Q: The target is the ferredoxin subunit of a non-heme iron oxygenase from a Euryarchaeota archaeon.

Target sequence: MVLVKACMTEDVPLNEMREFVLMDRVILIANVDGEFYAMDGTCSHQFANLSLGSRDGFIITCPLHGARFDIRTGKVVQGLGPGERVNDLRAYPVKVIDGCLNIEL

Starting nanobody, numbered sequentially: EVQLVESGGGLVQAGDSLRLSCTASGRLSSYYVPAWFRQAPGKEREFVSVIIRLLGRTDYADSVRGRFSISADSAKNTVYLQMNSLKPEDTAVYYCAVAEGGYPVGSRRPRDYDHWGQGTQVTVSS

Structure prediction before any mutation:
């Protein structure tokens, strides 16, 4: 487990989400009503960039085929049906330290 | 610590090409994000290009798009900037920069980069 500084809190504006590179990983960070959540940023279906999708509360919708994930847990909440594998993603703890977002990898 | 050394600068004529190199030494993670910035006399340091190897993406300032190309050789810890069709307005000190911590994808801000070289002069005469 490694705590990695990702950015300043202001870099993820209220109710927006952003794509980050942290070490060997692409991480999606969302500001949900002032609370920050982090999840793998690449959709497990066909590697779409989740930051280009949409967010409704904690639910992230992939821009390519519409798979849905809960950013709090990384779990698939809506898949794509038979024959299309959509696996759970990894969610990461976020800690705010001195105005900076830190991700526990 | 990490040191970045640029090379390949010089005096050339408009229309010429140059290739800049930046070699990293010291303890640098294999996941760093290298970029080029430049600073003309009397101006602020400005973004030139970045390569995000993990994502297979590059980005360029509008003023150099189509003329400059960034690439990297991870085995040599070296990043390159191929500069074609050089113009007098490309005259600047060129700086290599590396983000080793968190990198906000799409960033062109100097503050998002952790390590900087001392720069190499490129002068393009008309």

A: Every structure and effect on binding described here comes from computation, not experiment.

Q: What does the first trial, L55H in the binder's CDR2, do?

A: It is expected to reduce affinity. Leucine rests against target V26, which histidine only grazes. Binder I52 gains contact with target V21, but binder L54 loses both V21 and V26. A polar ring seems a poor match for these valines, so the starting design remains the template.

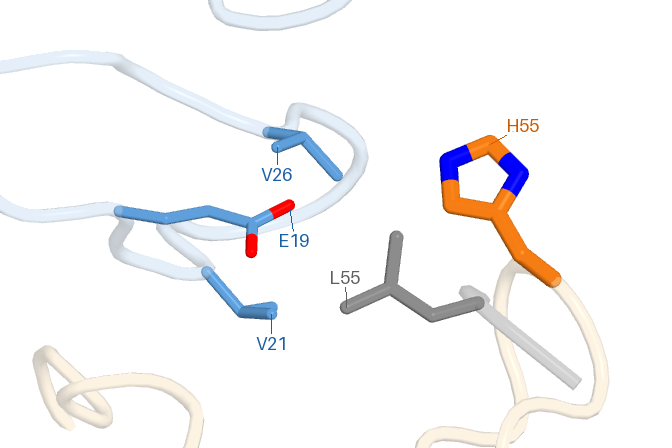
L55H beside target E19, V21 and V26, with the old side chain gray, the new one orange and target residues blue. Each close-up shows one of several predicted models, with close polar atoms joined by dashes; the discussion ignores those that don't recur across predictions.

Q: And P104L, in CDR3?

A: This substitution is computed to be favorable and enters the template. Proline contacts target F20, while leucine reaches R18 too, and binder L55 gains target V21. The longer nonpolar side chain probably covers more of this strand.

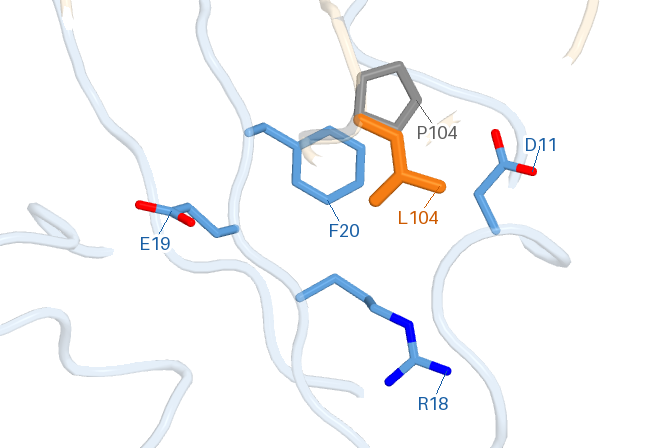
P104L with target D11, R18, E19 and F20.

Q: What about G101E in the same loop?

A: It is computed to be strongly unfavorable and is dropped. Glycine lightly brushes target V21 and L22; with glutamate, no reliable binding arrangement emerges, leaving no contacts to explain the loss.

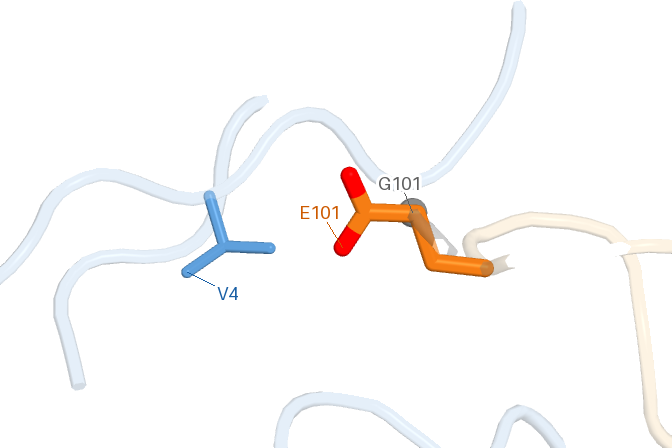
G101E with target V4.

Q: Suppose L104P is combined with V105I?

A: The pair is expected to reduce affinity, so the template stands. Proline gives up target R18. Isoleucine keeps valine's backbone hydrogen bond to target E19 and its packing on E19 and F20, adding V21 and V26. However, binder L54 loses V26, L55 loses V21, and R57 loses its salt bridge to E19. Isoleucine may crowd CDR2, though restoring proline could itself explain the decline.

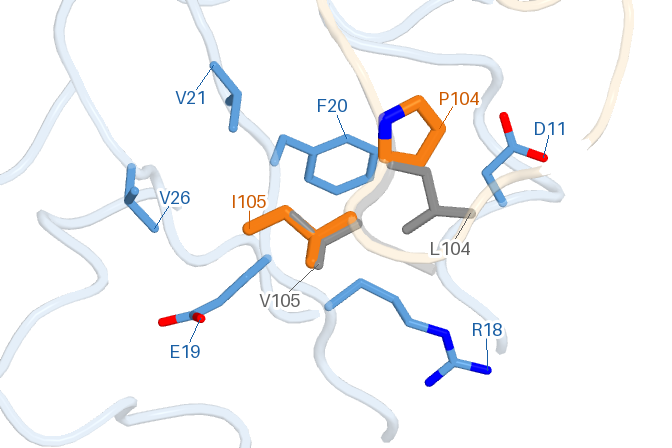
L104P and V105I with target D11, R18, E19, F20, V21 and V26.

Q: How does G101E fare alongside Y103F?

A: Together they are expected to enhance affinity, and both join the template. Binder E101 only skims target K5 and V21. F103 retains tyrosine's backbone hydrogen bond to V21 but no longer packs against it. Since G101E alone fares badly, removing the tyrosine hydroxyl appears to make the difference when E101 is present. The contacts do not show why, or whether E101 itself helps.

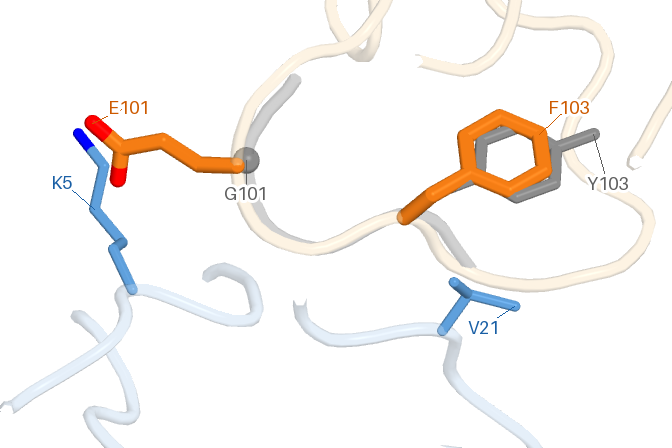
G101E and Y103F with target K5 and V21.

Q: What follows from Y31L in CDR1 with F103I?

A: A large reduction in affinity is expected, and neither is kept. In the template, Y31 lies against target M23 and D24, and F103 bonds to V21 through its backbone. The variant has no dependable placement. Either aromatic ring may matter, but this trial cannot separate them.

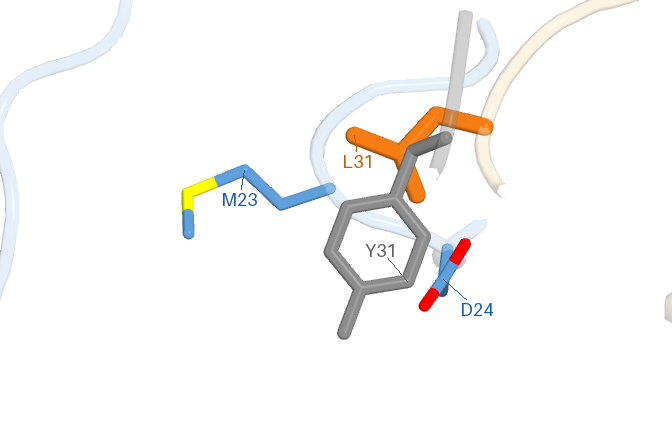
Y31L with target M23 and D24.

Q: Does P110E, further along CDR3, change anything?

A: It is computed to be roughly neutral, and the template keeps proline. Neither residue makes lasting contact with the target, which may explain the tolerance.

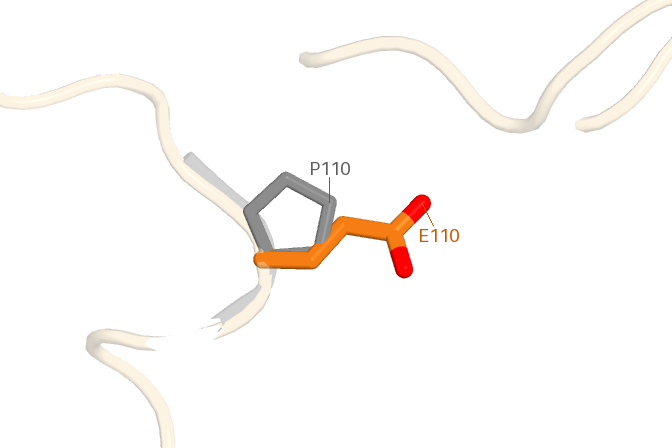
P110E, with no target residue near enough to draw.

Q: How about F103Y with L104R?

A: That combination is computed to be highly unfavorable and is set aside. Position 103 trades its backbone bond to target V21 for contact with C7. Arginine still packs on target R18 and F20, but brings positive charge close to R18. Repulsion is plausible, yet the trial also restores the E101 and Y103 pairing that fared poorly earlier, so arginine cannot take sole blame.

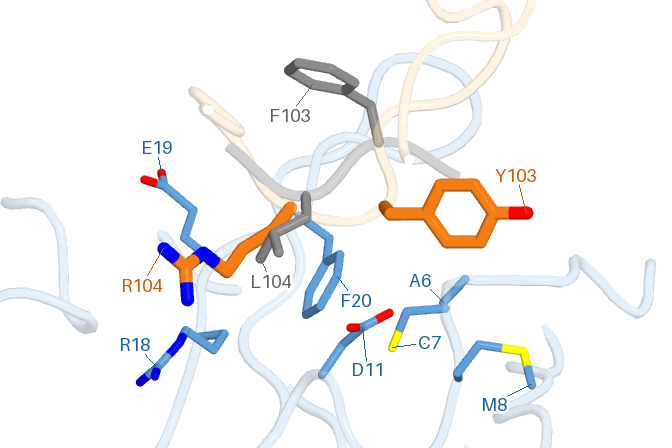
F103Y and L104R with target A6, C7, M8, D11, R18, E19 and F20.

Q: And G102K with F103G?

A: Affinity is expected to fall sharply, leaving the template unchanged. Binder G102 and F103 form backbone hydrogen bonds to target K5 and V21, respectively, whereas the variant cannot be placed with confidence. Added bulk at 102 or the missing ring at 103 could unsettle the loop.

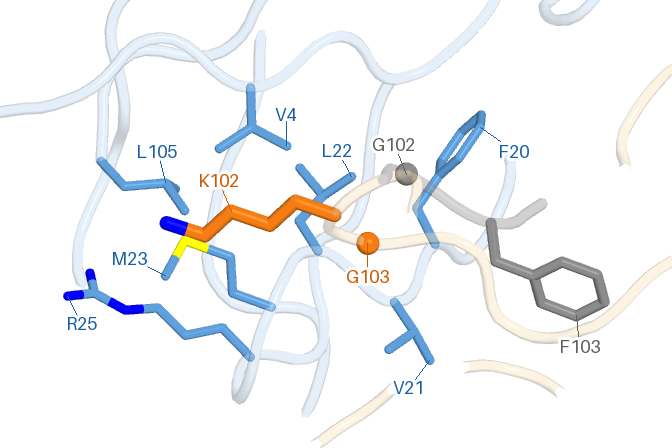
G102K and F103G laid onto the earlier design's pose, with target V4, F20, V21, L22, M23, R25 and L105.

Q: Back in CDR2, what does L55P do?

A: It is computed to be very unfavorable, so leucine stays. Its packing on target V21 and V26 disappears. Binder L54 also loses V21, R25 and V26, although I52 picks up V21. Proline's constrained backbone may distort the loop and displace both positions.

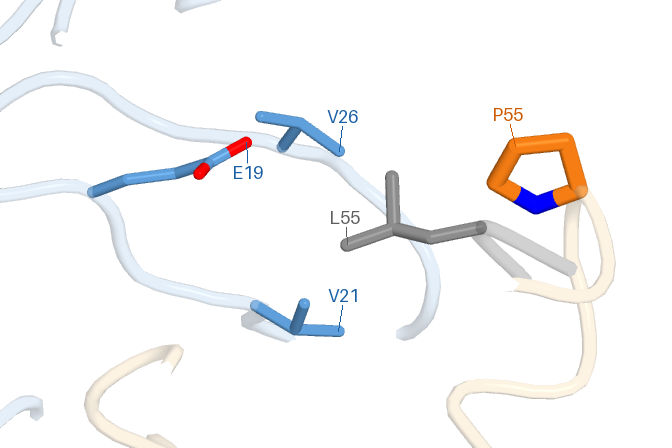
L55P with target E19, V21 and V26.

Q: What happens with G102L?

A: This is expected to reduce affinity greatly and is not retained. Glycine's backbone bonds to target K5, but with leucine no trustworthy complex is predicted. Such a close approach may leave no room for a side chain.

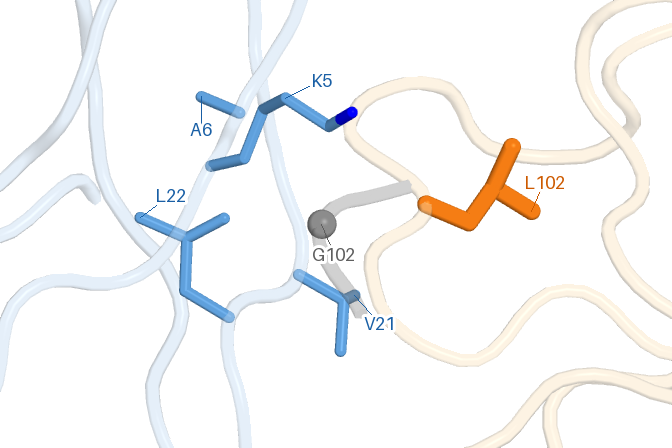
G102L laid onto the earlier design's pose, with target K5, A6, V21 and L22.

Q: And V105R?

A: The substitution is computed to be strongly unfavorable, and valine remains. It bonds to the backbone of target E19 and nestles against E19 and F20; with arginine, the binder's placement becomes uncertain. Despite the nearby glutamate, a long charged side chain seems ill suited here.

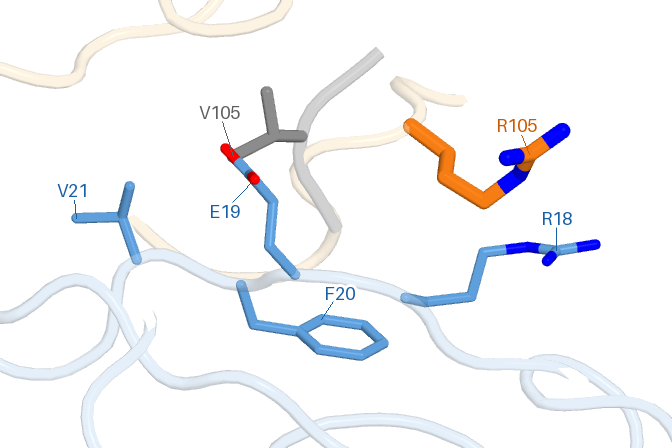
V105R with target R18, E19, F20 and V21.

Q: What does L55A bring?

A: Reduced affinity is expected, so it is not adopted. Leucine covers target V21 and V26, while alanine scarcely reaches V26, and binder L54 loses V21. Taken with histidine and proline, this suggests the position needs leucine's nonpolar bulk and shape.

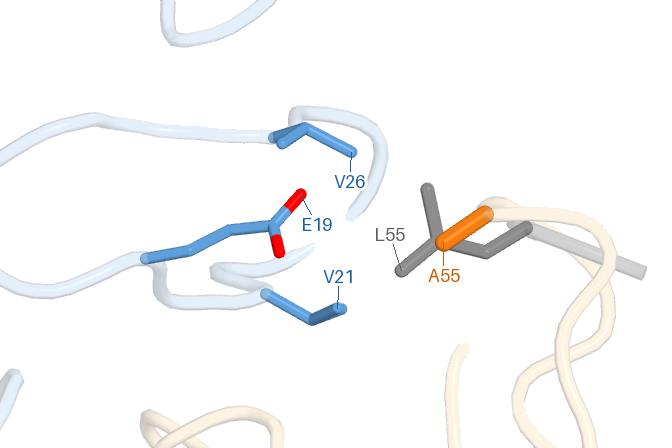
L55A with target E19, V21 and V26.

Q: How does V105I do with R109Y?

A: The pair is computed to be markedly unfavorable and is discarded. Isoleucine preserves valine's contacts and adds target V21, but again binder L54 loses V26 and L55 loses V21. Tyrosine gives up R109's salt bridge to target D11 and finds no stable replacement. Both crowding and lost charge pairing may contribute.

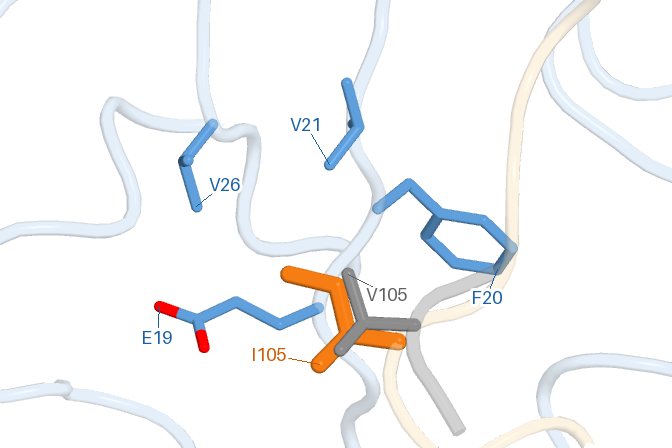
V105I with target E19, F20, V21 and V26.

Q: What about E100N in CDR3?

A: It is expected to enhance affinity, and the template takes it. Neither residue holds a steady target contact, but the surroundings shift. Binder E101 now packs on target M23 and forms a backbone hydrogen bond with it, while binder S29 replaces Y31 against M23. G102 loses its bond to target K5. Removing the charge may let the loop settle differently.

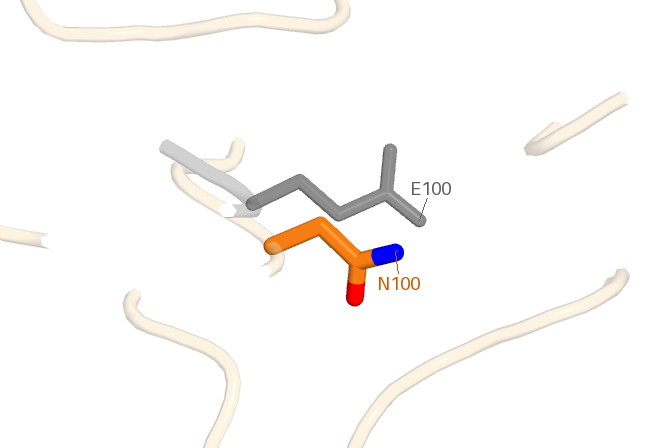
E100N, with no target residue close enough to show.

Q: And G102I?

A: It is computed to be severely unfavorable, so glycine stays. G102 now only brushes target V4, K5, V21 and L22, yet isoleucine yields no reliable complex. As with leucine, limited space or a need for glycine's flexibility is the likely reason.

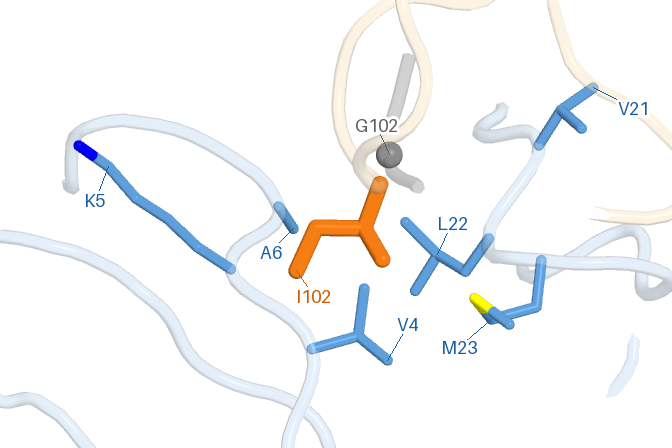
G102I laid onto the earlier design's pose, with target V4, K5, A6, V21, L22 and M23.

Q: Which design is best overall?

A: The one carrying E100N, G101E, Y103F and P104L. It is expected to bind far more strongly than the start, and its interface is predicted with confidence.

Final sequence: EVQLVESGGGLVQAGDSLRLSCTASGRLSSYYVPAWFRQAPGKEREFVSVIIRLLGRTDYADSVRGRFSISADSAKNTVYLQMNSLKPEDTAVYYCAVANEGFLVGSRRPRDYDHWGQGTQVTVSS

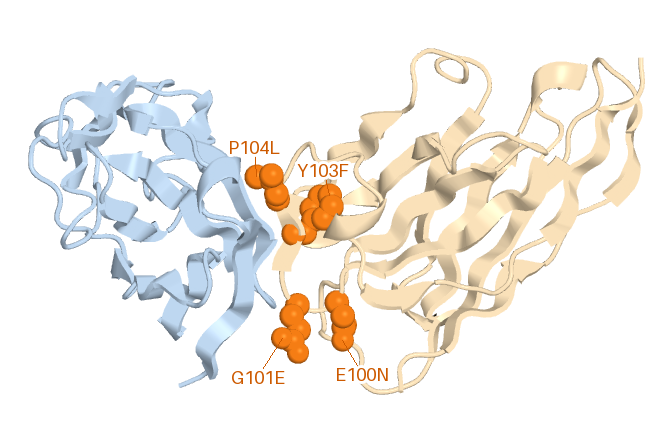
The whole final complex, with the target pale blue, the binder pale orange and side chains differing from the start as orange spheres.

Q: What does this target want from a binder?

A: The predictions favor a CDR3 running along the target's strand, with backbone hydrogen bonds from binder E101, F103 and V105 to target M23, V21 and E19. They prefer asparagine over glutamate at 100, glycine at 102, phenylalanine at 103 when E101 is present, leucine at 104 against target R18 and F20, and compact valine at 105.

Binder L54 and L55 cover target V21 and V26, while S29 and Y31 meet M23 and D24. Salt bridges join binder R57 to target E19, and binder R109 and R111 to target D11, though none is tested alone.

The predictions disfavor bulk at binder position 102, arginine at 105, and histidine, proline or alanine at 55. Arginine at 104, isoleucine at 105 and loss of R109 also look risky, but appear only in combinations.